The target is a methylated-DNA-protein-cysteine methyltransferase-like protein from Gammaproteobacteria.

Target sequence: MTATFNDQVYSILSQIPAGSVTSYGEIAKLAGYPSHARQVARVLKNLPKDTKLPWHRVLNSRHHIALPIDSPSGQQQRQRLLDEGAQIVGVRVSFPSSSSRLS

Starting nanobody, numbered sequentially: QVQLQESGGGLVQAGGSLRLSCTTSGRSFIVYVSSWFRQAPGEEREFVGAIDWRDGSTYYADSVKGRFTISRDNAKNTFYLQMNSLKTEDTAVYYCAALIRTPSSNGLLRVYWGQGTQVTVSS

Structure prediction before any mutation:
């Protein structure tokens, strides 16, 4: 995987606003490598601990938190999404239709 | 419901210029990132550049940096690829793509693609 792929993942990731989510697969598509969802996940896993990039807004294709639920990162993702207005049932994430914070 | 449509492709001589347009249409949507890609016969689809709709910042592949410029017109839901100093290796089908939220997506952003427009650069 080239440095260009990682840079595209970072760029796409940085643009996802609070109150919205996407998936590893959608990022992979827009980065130009539609079959590389696992490589997107690896890029996100390797982010610095103090990153400001919104890795928590990325889910799997079923709209689930993919990180282990009992892990520190999984709990952090859950809490950040809740703070941004998500409804979470188990690992499944959704946003109510009244998410007017898009503006 | 959401559709992207490219236009402006065609035949141009090396050293020339061409401007592509991509218009997003639909009833209700918000575009967050729009990108240009290209694909030559027998090759993988290649990233060309992207624009962030919030602040207008742009990002380019090294192969086109300094020659291609992306811009936008929010009123027309259109973004552009200005291609200058064209080379024969720029010959490809050019596709636009965008990361878009719709009301029915429950906060999930999805990628939508145009159908492509041919750019042919002759020597």
């Amino acid at each position: 995987m080239t440095a260009t792929f990682n840079d595209q993942v970072y760029s796409i990731l940085s643009q996802i606003p609070a109150g919205s989510v996407t998936s590893y697969g959608e990022i992979a598509k827009l980065a130009g490598y539609p079959s590389h969802a696992r490589q997107v996940a690896r890029v996100l896993k390797n982010l610095p601990k103090d990153t400001k990039l919104p890795w928590h807004r990325v889910l799997n294709s079923r709209h689930h938190i993919a990180l282990p639920i009992d892990s520190p990162s999984g709990q952090q993702q859950r809490q950040r999404l809740l703070d941004e207005g998500a409804q979470i049932v188990g690992v499944r994430v959704s946003f109510p239709s009244s998410s007017s914070r898009l503006s | 419901q959401v559709q992207l449509q490219e236009s402006g492709g065609g035949l141009v001589q090396a050293g020339g210029s061409l401007r592509l347009s991509c218009t997003t249409s639909g009833r209700s949507f918000i575009v967050y990132v729009s990108s240009w890609f290209r694909q030559a016969p027998g090759e993988e689809r290649e990233f060309v550049g992207a624009i962030d709709w919030r602040d207008g910042s742009t990002y380019y592949a090294d192969s086109v940096k300094g020659r291609f410029t992306i811009s936008r017109d929010n009123a027309k839901n259109t973004f552009y690829l200005q291609m200058n100093s064209l080379k024969t290796e720029d010959t490809a089908v050019y596709y636009c793509a965008a990361l878009i939220r719709t009301p029915s997506s429950n906060g999930l952003l999805r990628v939508y693609w145009g159908q492509g427009t041919q750019v042919t650069v002759s020597s």

All structures and binding outcomes here are computed predictions, not measurements.

## Candidate 1

Does Y32L send predicted binding up, down, or leave it flat?

Flat, so the starting design remains the parent, the best design so far. In the binder's CDR1 loop, Tyr32 rests against target Pro17, and leucine does likewise. Either side chain seems able to cover the nonpolar proline ring.

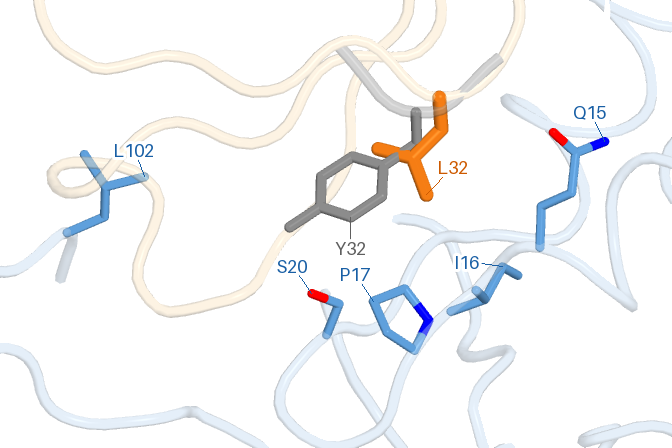
Y32L near target Gln15 and Pro17, with the old side chain gray, the new one orange and target residues blue. Here and below, any dashes link polar atoms that lie close in one sampled model; the text counts only contacts that most of the models share.

## Candidate 2

Is complex formation predicted to be favoured or disfavoured by L108I?

Favoured, and this becomes the parent. In CDR3, Leu108 touches target Val21, Thr22 and His63, while isoleucine keeps only His63. Fewer contacts do not explain a gain, though the beta-branched side chain may steady an extended backbone.

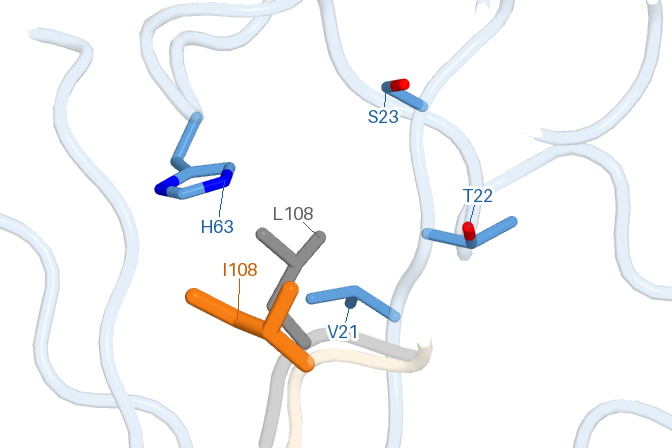
L108I beside target Val21, Thr22 and His63.

## Candidate 3

How should I30E/R54N rank against the parent in predicted binding?

Above it, and both edits carry forward. In CDR1, Ile30 lies against target Leu102, whereas Glu30 has no lasting partner. In CDR2, Arg54 leans on target Gln15, whereas Asn54 hydrogen-bonds to it through the binder's backbone. That bond may help, but this pair alone cannot assign credit.

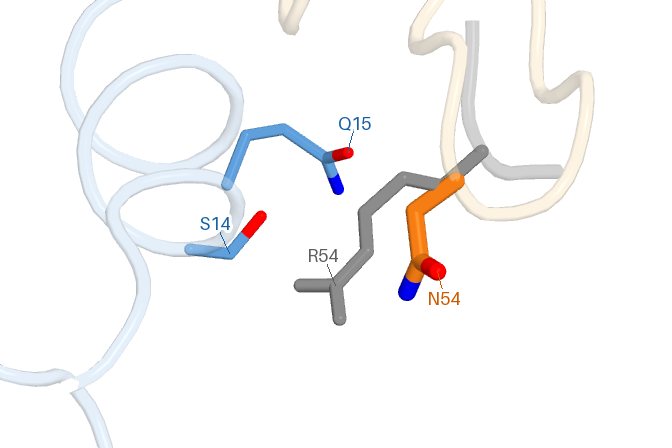
R54N beside target Ser14 and Gln15.

## Candidate 4

Is predicted binding lost with S105M/L109Y?

Yes, it declines sharply, and no reliable bound arrangement emerges. In the parent's CDR3, Ser105 has no stable target contact, but Leu109 nestles against target Ile16 and Ser20 while its backbone hydrogen-bonds to Val21 and Thr22. Tyrosine may be too bulky there, although methionine could contribute.

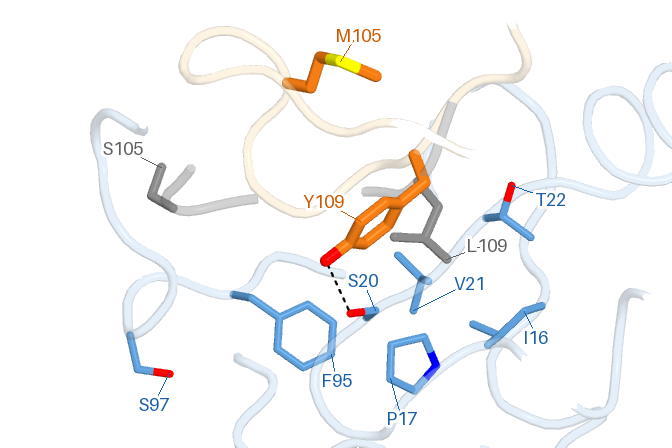
S105M/L109Y with target Ile16, Ser20, Val21, Thr22 and Phe95.

## Candidate 5

Is any binding benefit expected from N54R/R110S?

None; the pair is a large liability. Arg54 trades the backbone bond to target Gln15 for a graze of Pro17, and binder Asp52 and Tyr59 lose hold of target Ser11. In CDR3, Arg110 only brushes target Glu26 and His63, and serine brushes Glu26. The contacts point toward position 54 without isolating it.

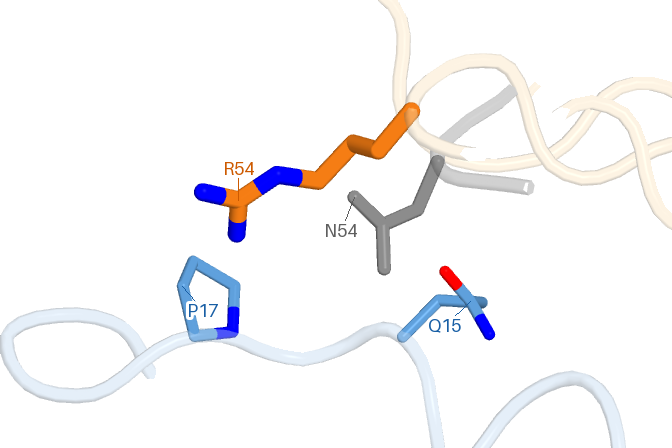
N54R near target Gln15 and Pro17.

## Candidate 6

Would ordering Y32G give me a better predicted binder than the parent?

No, a much worse one. Glycine gives up the contact with target Pro17 that both tyrosine and leucine can make, and may loosen CDR1. Binder Asp52 also loses its hydrogen bond to target Ser11. A new contact between framework Phe37 and target Ala31 apparently cannot compensate.

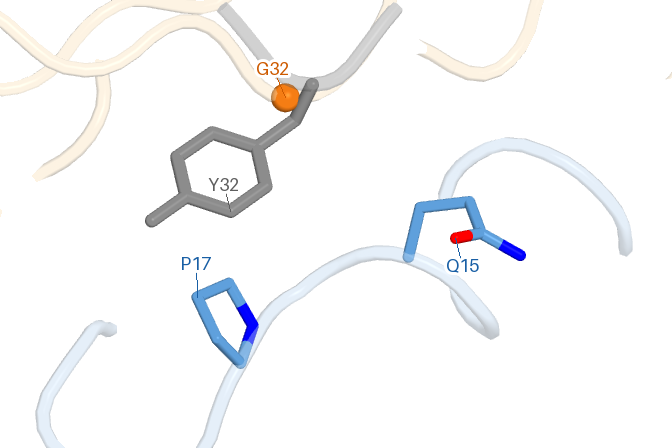
Y32G beside target Gln15 and Pro17.

## Candidate 7

Up, down, or flat: how does N54R alone affect modelled binding?

Far down. Arginine only skims target Gln15 and Pro17, the backbone bond to Gln15 disappears, and binder Asp52 again parts from target Ser11. This reversal isolates the value of Asn54 in this parent, perhaps because a compact side chain lets CDR2 settle against the target.

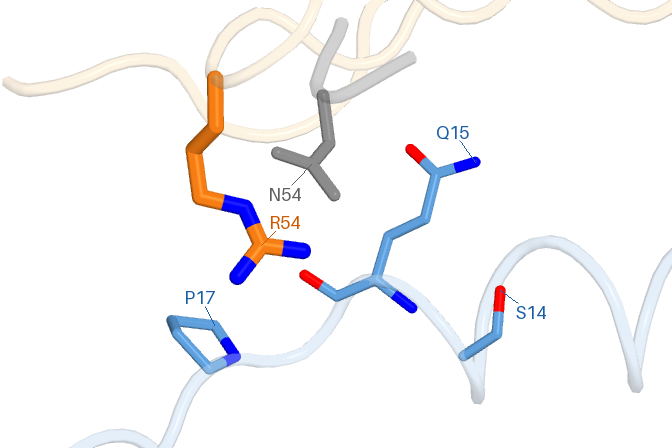
N54R with target Ser14, Gln15 and Pro17.

## Candidate 8

Does the prediction favour or disfavour complex formation with L99A?

It strongly disfavours it, and the binder can no longer be placed with confidence. Leu99 in CDR3 meets Leu30 on a target helix. Alanine is probably too short to maintain this hydrophobic pairing.

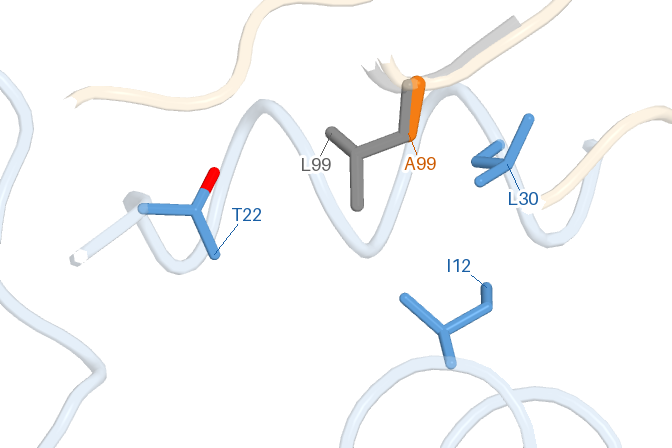
L99A near target Ile12, Thr22 and Leu30.

## Candidate 9

Where does D55T rank against the parent in computed binding?

About level, so it is not kept. Asp55 in CDR2 makes only glancing contact with target Gln15, and threonine makes none that persists. There seems to be little to lose here in this parent.

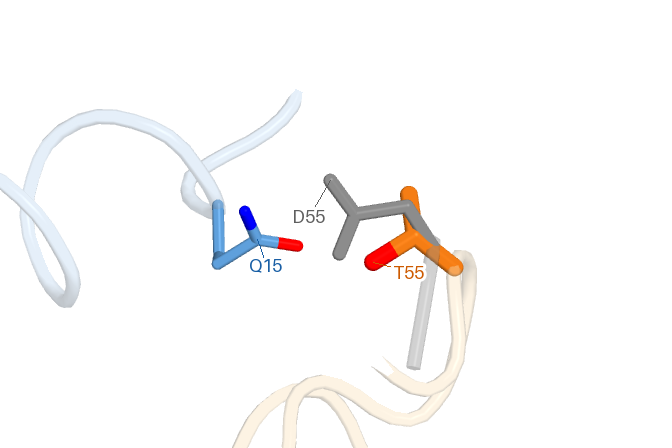
D55T beside target Gln15.

## Candidate 10

Is binding expected to be lost with Y32L/S105R?

Yes, it declines. Unlike Tyr32, which sits against target Pro17, Leu32 now only grazes Pro17 and Gln15. Neither serine nor arginine at binder position 105 holds a contact. Binder Trp113 gains target Lys29, while binder Asp52 loses target Ser11. Since Y32L is neutral in the starting design, either S105R or the changed parent could account for the difference.

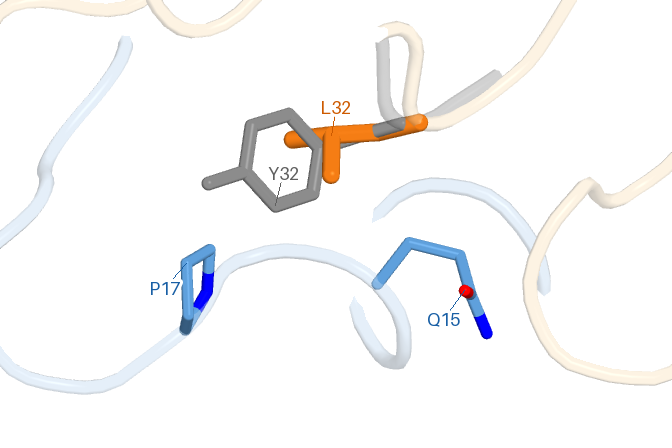
Y32L near target Gln15 and Pro17.

## Candidate 11

Does L109Q bring any predicted binding benefit?

None; it is a severe liability, leaving no dependable model of the complex. Glutamine puts a polar amide where leucine fits against target Ile16 and Ser20. Losing that nonpolar fit may also unsettle the backbone bonds to target Val21 and Thr22.

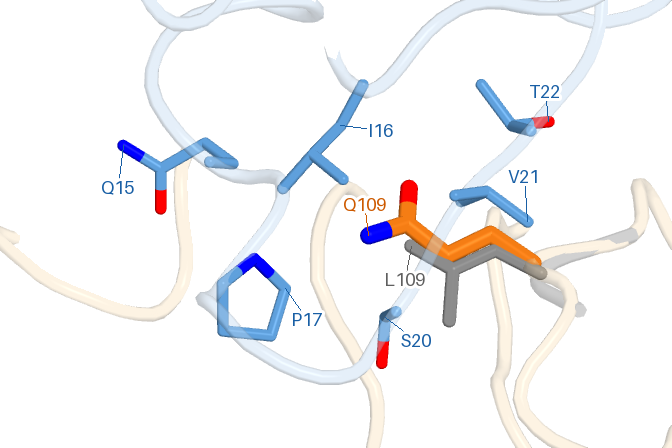
L109Q laid onto the parent's pose, with target Ile16, Ser20, Val21 and Thr22.

## Candidate 12

If I ordered N54Y, should I expect a better binder?

No, a worse one is predicted. Tyrosine scarcely reaches target Gln15, and the backbone hydrogen bond is gone. Like arginine, it may be too large for this CDR2 arrangement.

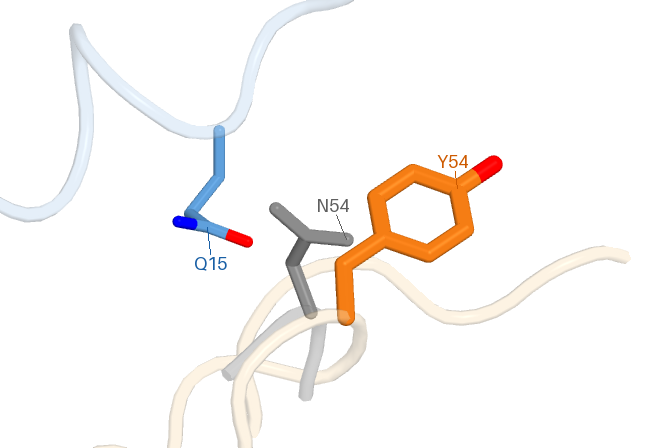
N54Y beside target Gln15.

## Candidate 13

Is computed binding up, down, or flat with N54R/R101L?

Flat, and the parent stays. In place of Asn54's backbone bond, Arg54 presses on target Gln15 and hydrogen-bonds to the backbone of Ser14 and Gln15. In CDR3, binder Arg101 only skims target Gly19 and Ser20, whereas leucine finds a hydrophobic partner in target Leu102. Binder Asp62 also gains a bond to target Thr2. R101L appears to offset the cost of N54R, so size alone cannot govern position 54.

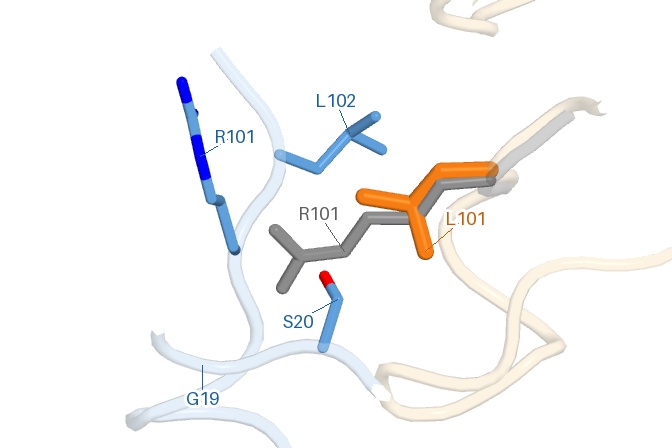
Binder edit R101L with the target's Gly19, Ser20, Arg101 and Leu102.

## Candidate 14

Is modelled complex formation favoured or disfavoured by N54R/V111T?

Heavily disfavoured. Arg54 lies on target Pro17, without the backbone bond to Gln15. In CDR3, Val111 touches target Glu26 and Leu30. Threonine keeps valine's backbone bond to Glu26, adds further hydrogen bonds to it, and touches Lys29 and Leu30. These bonds do not rescue N54R, and the effect of V111T alone is unknown.

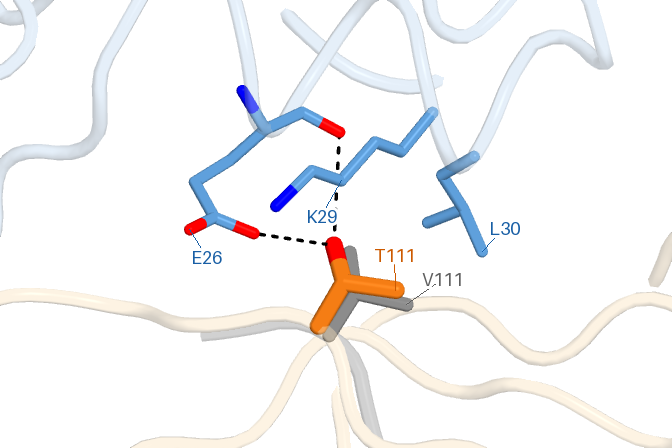
V111T beside target Glu26, Lys29 and Leu30.

## Candidate 15

How should D52G be placed against the parent in predicted binding?

Above it, making this the new parent. Asp52 in CDR2 hydrogen-bonds to target Ser11 and rests on Gln15, while glycine merely brushes Gln15. Elsewhere, binder Val33 gains target Ile12, binder Asp55 bonds to Gln15, and binder Tyr59 exchanges target Ser11 for Thr4. Removing the side chain may let its neighbours fit more closely. The Ser11 bond, lost in several poorer candidates, proves dispensable here.

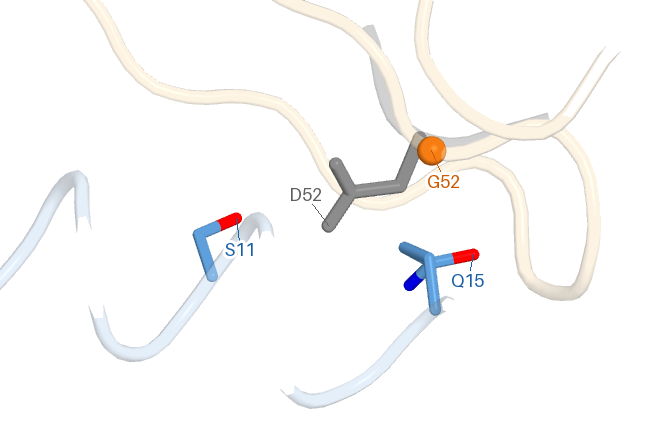
D52G near target Ser11 and Gln15.

## Candidate 16

Is any modelled binding lost with S28D?

No, it is about preserved, and the parent is unchanged. Neither serine nor aspartate at this CDR1 position engages the target steadily, which probably explains why the added charge matters little.

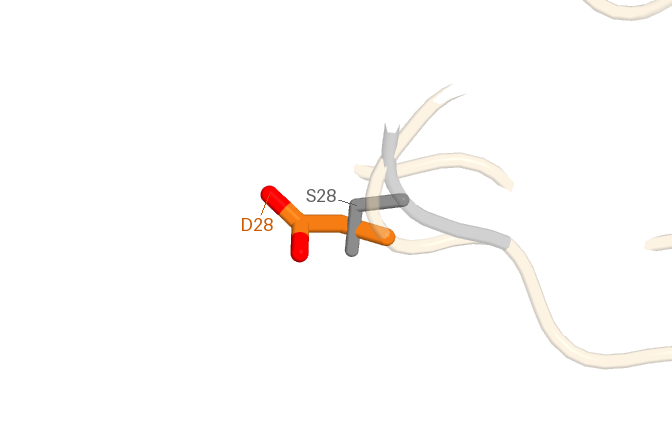
S28D, with no target residue close enough to be drawn.

## What the target wants

The best design is candidate 15, carrying I30E/D52G/R54N/L108I. Its modelled interface is confident, and its predicted binding is far better than that of the start.

Final sequence: QVQLQESGGGLVQAGGSLRLSCTTSGRSFEVYVSSWFRQAPGEEREFVGAIGWNDGSTYYADSVKGRFTISRDNAKNTFYLQMNSLKTEDTAVYYCAALIRTPSSNGILRVYWGQGTQVTVSS

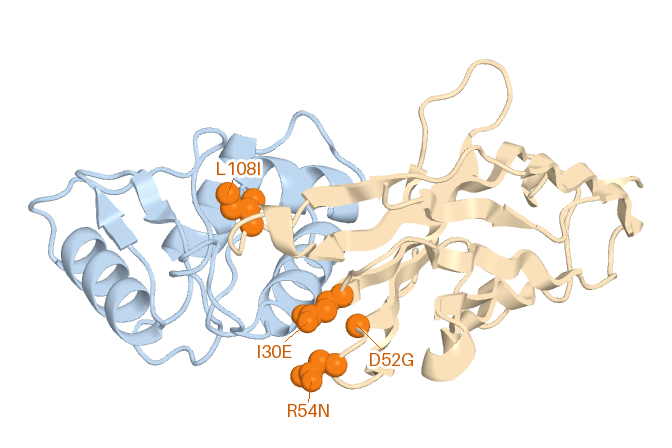
The final complex, with the target pale blue, the binder pale orange and side chains that differ from the start as orange spheres.

The predictions favour a CDR3 that hydrogen-bonds through its backbone: Asn106 to target Phe95, Gly107 and Leu109 to Val21, and Val111 to Glu26. They favour nonpolar side chains alongside, with binder Leu99 on target Leu30, Leu109 on Ile16, and Ile108 on His63.

In CDR1, position 32 appears to need enough side chain to cover target Pro17, with tyrosine the safest choice tried. In CDR2, the predictions prefer glycine at 52 and a compact, polar asparagine at 54, with Asn54 and Asp55 bonding to target Gln15. Binder Val33, Phe37, Phe47 and Tyr59 add nonpolar and aromatic contacts along the target's helices, though no edit tests them.

The predictions argue against trimming binder position 32 to glycine or 99 to alanine, and against glutamine, and possibly tyrosine, at 109. They also disfavour large residues at 54, unless another edit compensates.